# Mutations in a minibinder against a YlbF family regulator

The target was a YlbF family regulator.

Target sequence: MGDFNDIVNMQHLNNALQQSIKMLKQTGKEYAGKEMEYKMALNKKALRLREEKDMPVTLINQVIYGYEDIAKKRFERDVAEAIYKANQEAINSYKLQIRILDNQIGREWGSNA

Starting binder: MSERLKEFLEELKEYPPVAQEYIKKKFRQLADYTTDEQLERFAKEEPGGAIRVLIKYILERRAEEKS

In silico complex, binder last:
Amino acid sequence: MGDFNDIVNMQHLNNALQQSIKMLKQTGKEYAGKEMEYKMALNKKALRLREEKDMPVTLINQVIYGYEDIAKKRFERDVAEAIYKANQEAINSYKLQIRILDNQIGREWGSNA
Amino acid sequence: MSERLKEFLEELKEYPPVAQEYIKKKFRQLADYTTDEQLERFAKEEPGGAIRVLIKYILERRAEEKS
């Protein structure tokens, strides 16, 4: 009975790991996309402030992050980053749990091997 | 994409404690930087984006605290 539960638990961990890896493709893509969108919007705004308003570069650097459209994209990037990193933490933890359970199964079947 | 992120919230409930603690800390920090009105405005402008995951997380926690 314990050996059956260990096998079922290993299958659950492997399934969770695989689903988390599939999710990582999406969370990584979302973060990378939001980072790209934020950087592009930042550069476009800075160029417009320079070209259209003749704003000095030092002033641009001081105020550019206060524009709502820039702040929104920065915030979206920060949220996507948090999600992506939590996904990575789950994957790392699942790998550790699988290793621990695998060692436990080996000891149970191998009489201390 | 947004369908995958809704699935993330369900997966988060089953994540190991270290990952849950990480996202709780980060989401609280992010919520502190904004107001509810700003969050709703951001989500309306990007309905399928990651901000909706944060908003759903905040609403679920507030419901739990009131019950």
């Amino acid at each position: 009975m314990g050996d059956f539960n260990d096998i079922v638990n290993m299958q659950h961990l492997n399934n969770a790991l695989q689903q988390s890896i599939k999710m990582l493709k999406q969370t990584g893509k979302e973060y990378a996309g939001k980072e790209m969108e934020y950087k592009m919007a930042l550069n476009k705004k800075a160029l417009r402030l320079r070209e259209e308003k003749d704003m000095p570069v030092t002033l641009i650097n001081q105020v550019i992050y206060g524009y709502e459209d820039i702040a929104k994209k920065r915030f979206e990037r920060d949220v996507a980053e948090a999600i992506y990193k939590a996904n990575q933490e789950a994957i790392n933890s699942y790998k550790l749990q699988i290793r621990i359970l695998d060692n436990q199964i080996g000891r149970e079947w191998g009489s201390n091997a | 994409m947004s369908e995958r992120l809704k699935e993330f919230l369900e997966e988060l409930k089953e994540y190991p404690p270290v990952a849950q603690e990480y996202i709780k800390k980060k989401f609280r920090q992010l919520a502190d930087y904004t107001t509810d009105e700003q969050l709703e405005r951001f989500a309306k402008e990007e309905p399928g984006g990651a901000i909706r995951v944060l908003i759903k997380y905040i609403l679920e926690r507030r419901a739990e605290e009131k019950s």

All structures and binding effects described here were predicted by computation, not measured in a laboratory.

1. The A50V variant, set against the starting binder, was predicted to bind much more weakly. In helix 4, A50 had rested against target V79 and A80, whereas valine made no lasting contact, and the binder's E46 lost its salt bridge to target K34. A branched side chain may have fitted poorly here. The starting binder remained the parent.

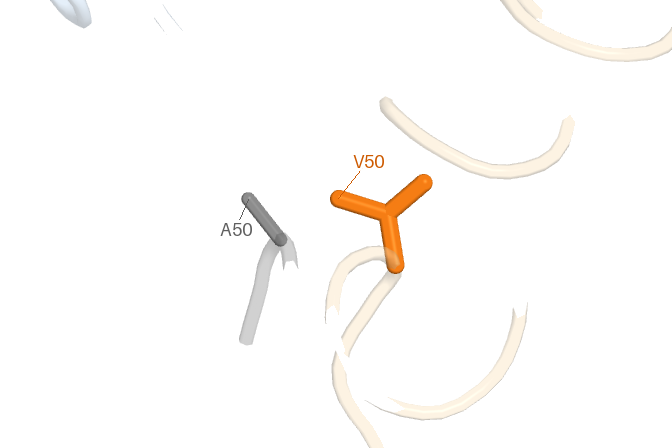
A50V, with the parent overlaid on the new pose, has no target residue near enough to draw; close-ups show old side chains gray, new ones orange and target residues blue. Here and below, any dashes link polar atoms that lie close in one sampled model; the text goes by what most predictions agree on, which may be fewer bonds.

2. As a variant of the parent, F8L/Y15N/V18L was a far weaker predicted binder. F8 in helix 1 had lain against target M23 and I83, and Y15 in the following loop against N87 and A90, while V18 only grazed the target. No reliable complex emerged. Losing two aromatic rings was a plausible cause, though untested separately.

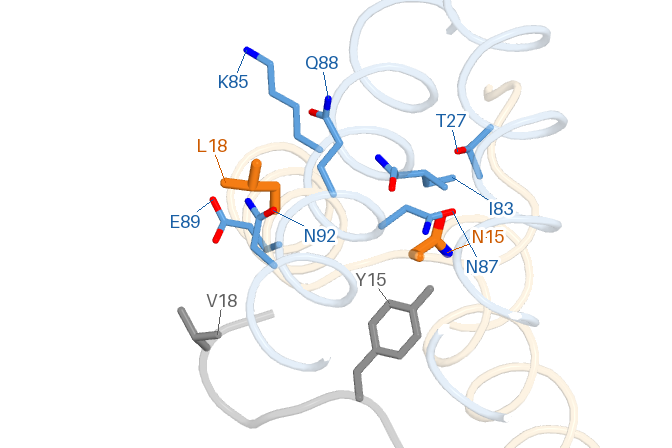
Y15N and V18L are overlaid on the parent's pose, near target N87, Q88, E89 and N92.

3. Introduced into this binder, A50I was a large setback for predicted binding. Alanine's contacts with target V79 and A80 gave way to an uncertain pose. As with valine, this parent seemed unable to accommodate the extra bulk.

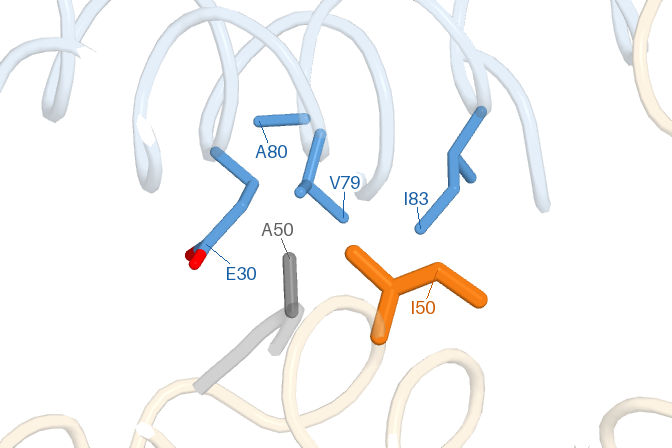
A50I is overlaid on the parent's pose, beside target E30, V79, A80 and I83.

4. For V18L/Y33K/I51T, binding was expected to hold about level. Leucine reached target S93 and Y94, which valine had not engaged firmly, and hydrogen-bonded to Y94 through the backbone. Threonine kept isoleucine's contacts with target F75 and E76, and neither residue at 33 made steady contact. The pose shifted, with gains and losses that may have cancelled. The parent was retained.

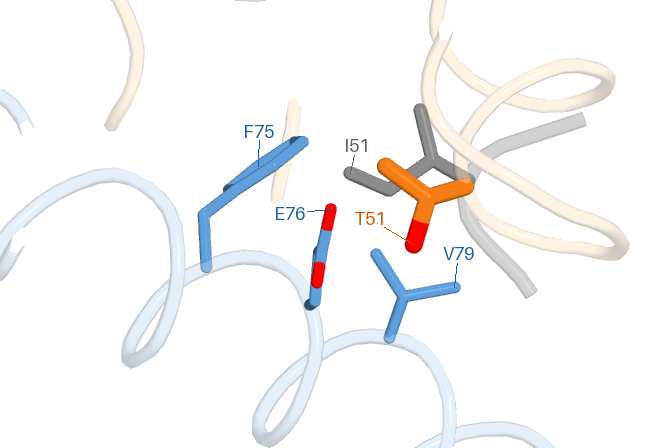
I51T is shown with target F75, E76 and V79.

5. The F42E variant was a much weaker binder than the parent in the prediction. F42 in helix 3 had packed against target K72 and F75, and with glutamate no pose could be trusted. A carboxylate might pair with lysine, but apparently could not replace the ring's nonpolar surface.

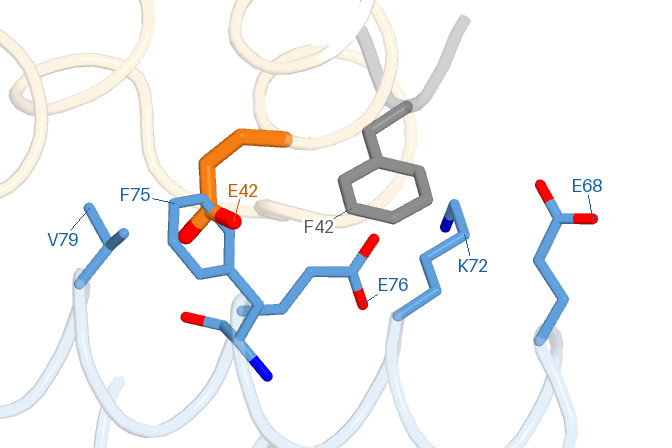
F42E is overlaid on the parent's pose, among target E68, K72, F75 and E76.

6. As a variant of the parent, L54M was predicted to bind far less well. Leucine in helix 4 had touched target F75 and V79; methionine exchanged F75 for I83, and the binder's F27 lost I83. Leucine's shape, beyond its hydrophobicity, probably mattered.

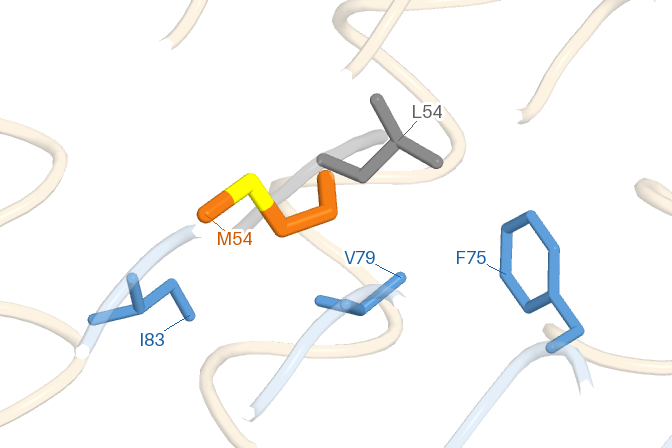
L54M is shown with target F75, V79 and I83.

7. In this binder, Y22F was a setback for predicted binding. Tyrosine in helix 2 had covered target A82, K85 and A86, while phenylalanine traded A82 for E89. Binder F27 and L30 also lost contacts. The hydroxyl may have helped seat the helix, although no hydrogen bond to the target explained its effect.

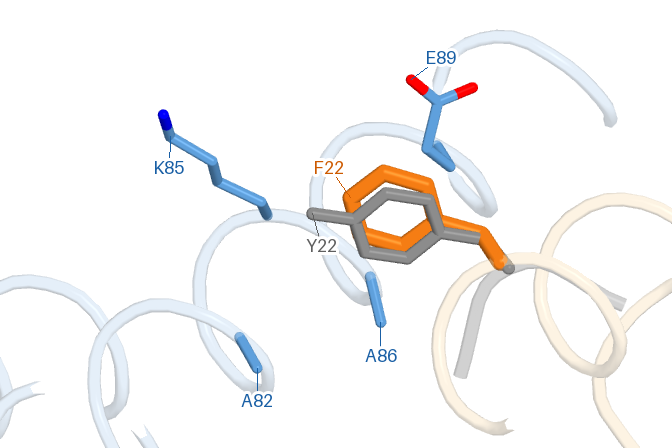
Y22F is shown with target A82, K85, A86 and E89.

8. For M1Y/P16L/F42L, binding was expected to fall steeply. The original residues had touched three target regions: M1 at Q26, P16 at A90, S93 and Y94, and F42 at K72 and F75. The variant had no dependable pose. Losing proline's rigidity or phenylalanine's ring could each have contributed.

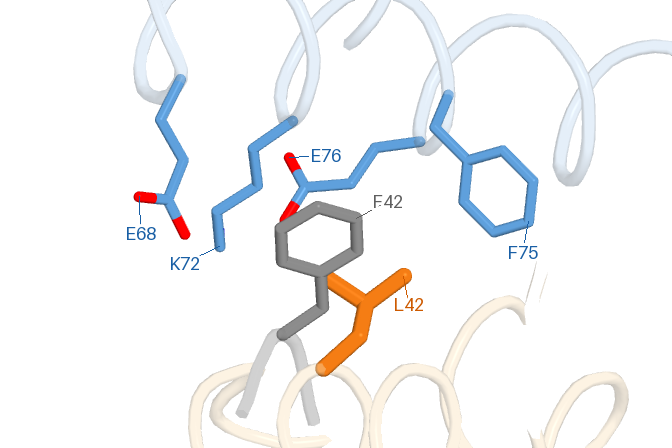
F42L is overlaid on the parent's pose, near target E68, K72, F75 and E76.

9. The Y15F/L39I/F42Y variant was a weaker predicted binder than the parent. Residue 15 kept target N87 but exchanged A90 for M23. Isoleucine at 39 lost leucine's contact with target F75, while Y42 preserved both K72 and F75. Thinner packing around F75 was one possible cause.

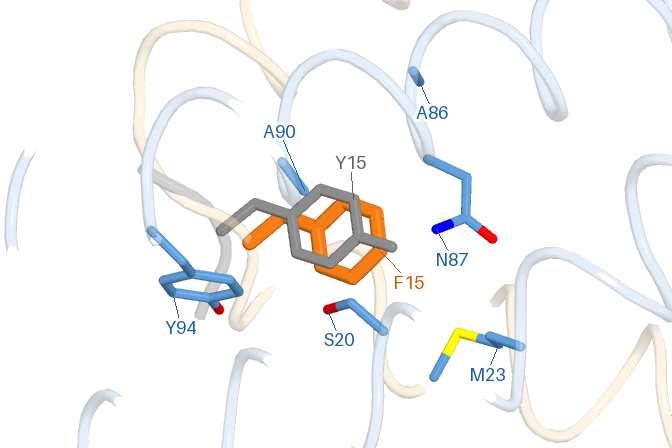
Y15F is shown with target M23, A86, N87 and A90.

10. As a variant of the parent, E11L/L30F/E46Q was computed to be much weaker. E11 had been marginal, but L30 had fitted against target F75, D78 and V79, and E46 had paired with target K34. No convincing pose remained. Crowding at 30 or the missing charge at 46 might have been responsible.

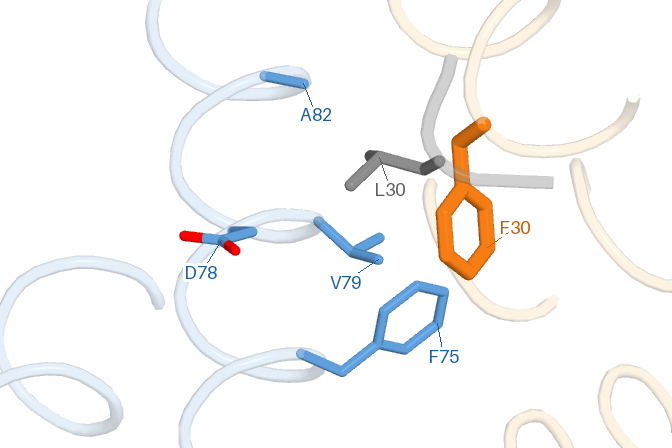
L30F is overlaid on the parent's pose, beside target F75, D78, V79 and A82.

11. Introduced into the parent, T34V set predicted binding back. Both side chains touched target F75, yet binder A50 lost target V79 and A80, and binder F27 lost I83. The local contact did not explain this; threonine's hydroxyl may have supported the loop between helices 2 and 3.

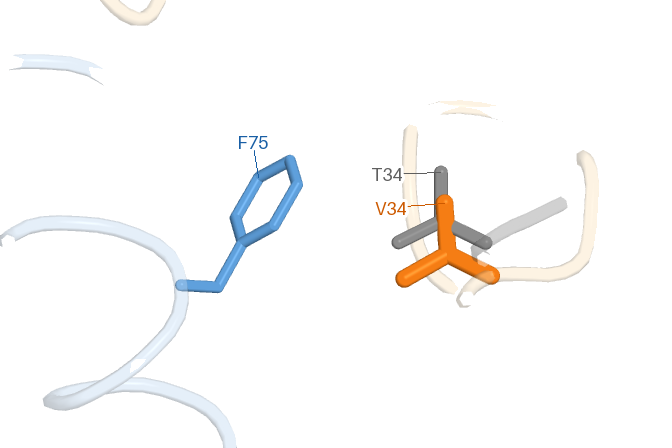
T34V is shown with target F75.

12. For K26R/Y33K/F42W, binding was expected to rise. Tryptophan kept phenylalanine's contacts with target K72 and F75 and added A71. Arginine, like lysine, rested on target A82, and K33 brushed D78, where tyrosine had made no steady contact. Binder F27 gained target V79, although R41 lost its salt bridge to target E68. The broader ring plausibly helped, but was not tested alone. This design became the parent.

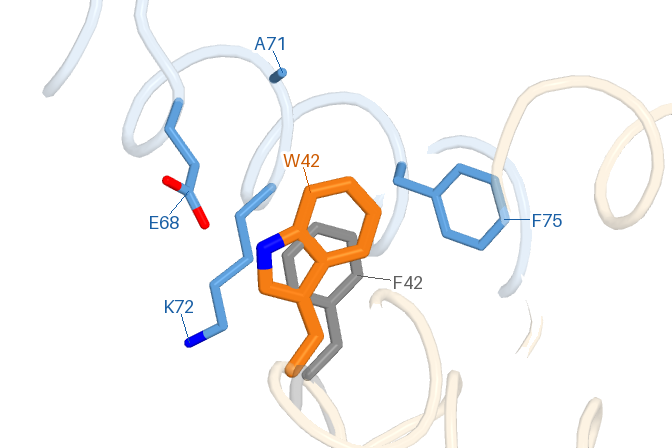
F42W is shown with target E68, A71, K72 and F75.

13. The A50I variant, set against this new parent, was a stronger predicted binder. Alanine had touched target V79 and A80 and made a backbone hydrogen bond to E76. Isoleucine packed against all three and reached E30 and I83, while binder F8 gained target Q26, T27 and E30. The same mutation had been harmful in design 3, so the three intervening mutations presumably changed how this bulk could be accommodated. I50 was carried forward.

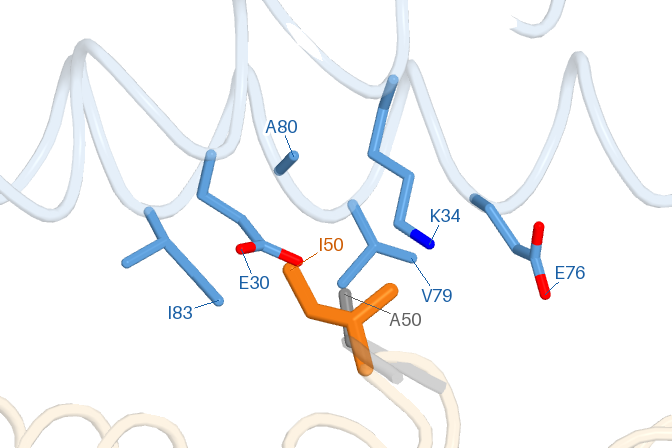
A50I is shown with target E30, E76, V79, A80 and I83.

14. As a variant of the parent, E14G/Y15N/E46W was far weaker in predicted binding. G14 gained a backbone hydrogen bond to target Y94, but asparagine gave up tyrosine's packing on A86, N87 and A90. Tryptophan lay against target K72 and E76, sacrificing the salt bridge to K72. Binder F8 also lost several contacts. The gains apparently could not cover these losses.

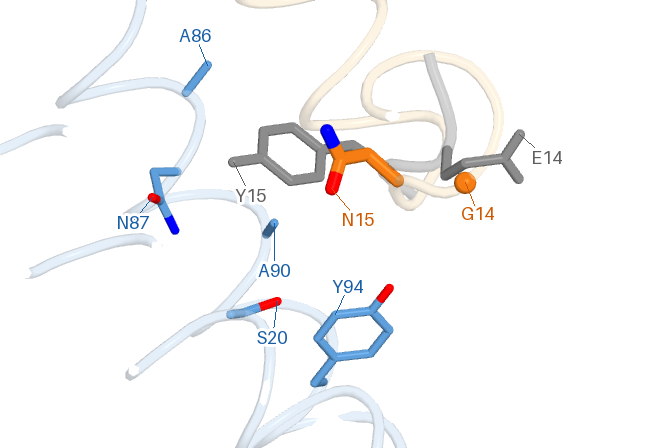
Y15N and E14G are shown with target A86, N87, A90 and Y94.

15. Introduced together, R26D/W42Y/I50R were a severe setback for predicted binding, leaving no credible pose. R26 had touched target A82, W42 had covered A71, K72 and F75, and I50 had nestled among V79, A80 and I83. Placing a charge in that nonpolar patch was a likely cost, though not an isolated one.

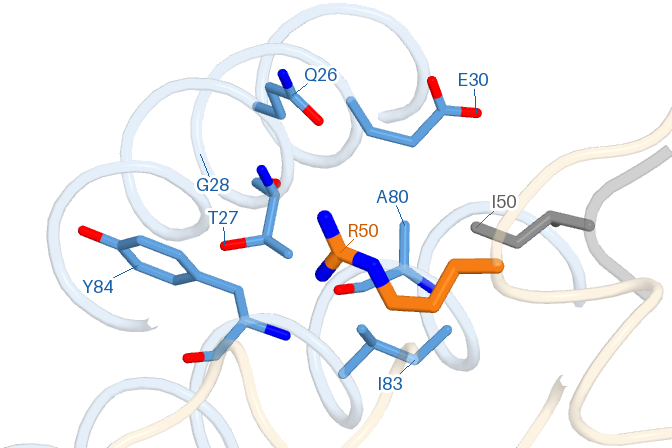
I50R is overlaid on the parent's pose, near target T27, E30, A80 and I83.

16. For I23L, binding was expected to fall sharply. Both isomers, in helix 2, touched target A82, I83 and A86, but binder F8 lost target Q26 and E30, and binder F27 lost A82. Moving the side chain's branch point may have disturbed the surrounding packing.

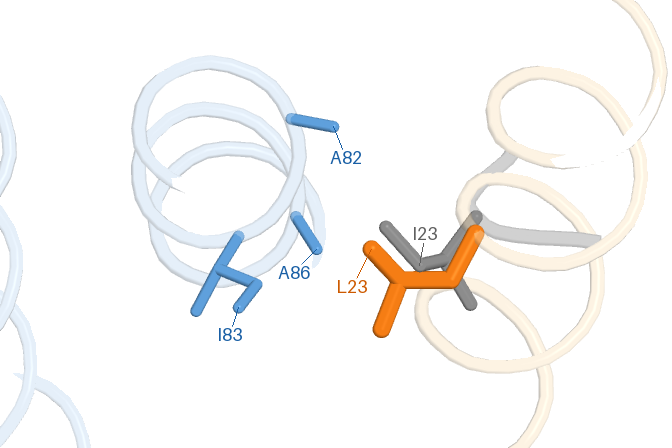
I23L is shown with target A82, I83 and A86.

17. The F8Y/W42F/E46Y variant was predicted to bind much more weakly than the parent, and its pose was unresolved. It added a hydroxyl to the ring lying between target M23 and I83, shrank the ring against target F75, and removed the salt bridge to target K72. Their separate costs were unknown.

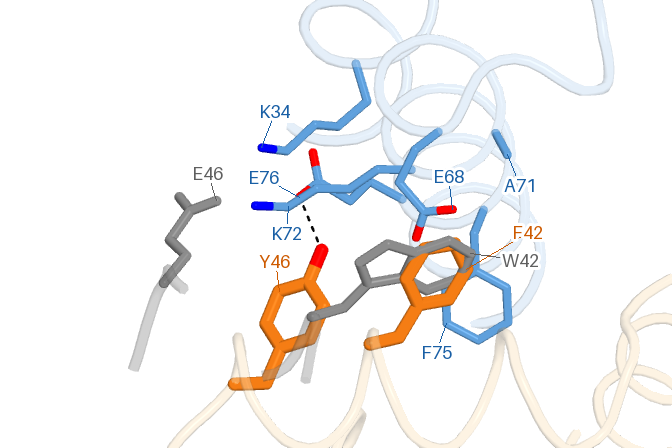
W42F and E46Y are shown with target K34, E68, A71, K72, F75 and E76.

The best binder was design 13, carrying K26R, Y33K, F42W and A50I. It was predicted to bind far better than the starting binder, with a confidently modelled interface.

Final binder: MSERLKEFLEELKEYPPVAQEYIKKRFRQLADKTTDEQLERWAKEEPGGIIRVLIKYILERRAEEKS

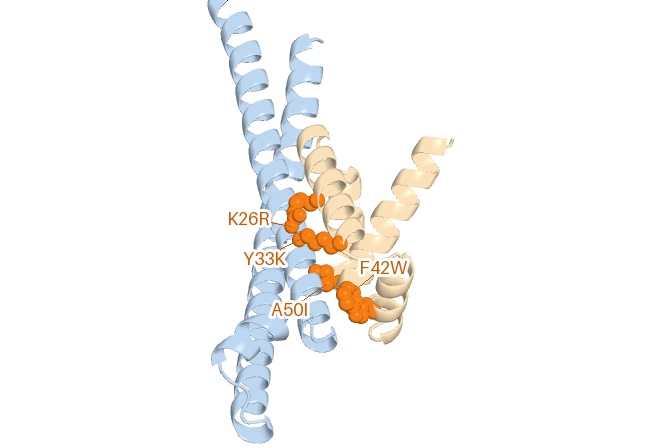
The final complex shows the target in pale blue, the binder in pale orange and the mutated side chains as orange spheres.

The predictions favored closely fitted nonpolar side chains along the target helix bearing F75, V79, A82, I83 and A86. On the binder, these were I23, F27, L30, L39 and L54, with Y22 and T34 alongside. At one end, the preferred design placed W42 against target A71, K72 and F75, with E45 and E46 pairing with K72. Toward the other, it kept F8 against target M23 and I83, and Y15 and P16 around A90. Isoleucine at 50 was favored only in the presence of R26, K33 and W42.

The predictions disfavored glutamate at 42, valine or isoleucine at 50 in the starting background, and even the conservative mutations Y22F, I23L, T34V and L54M. Designs that replaced F8, Y15 or E46 also fared worse, though always with other mutations present. Exact side-chain shape, and the background it entered, appeared to matter more than hydrophobicity alone.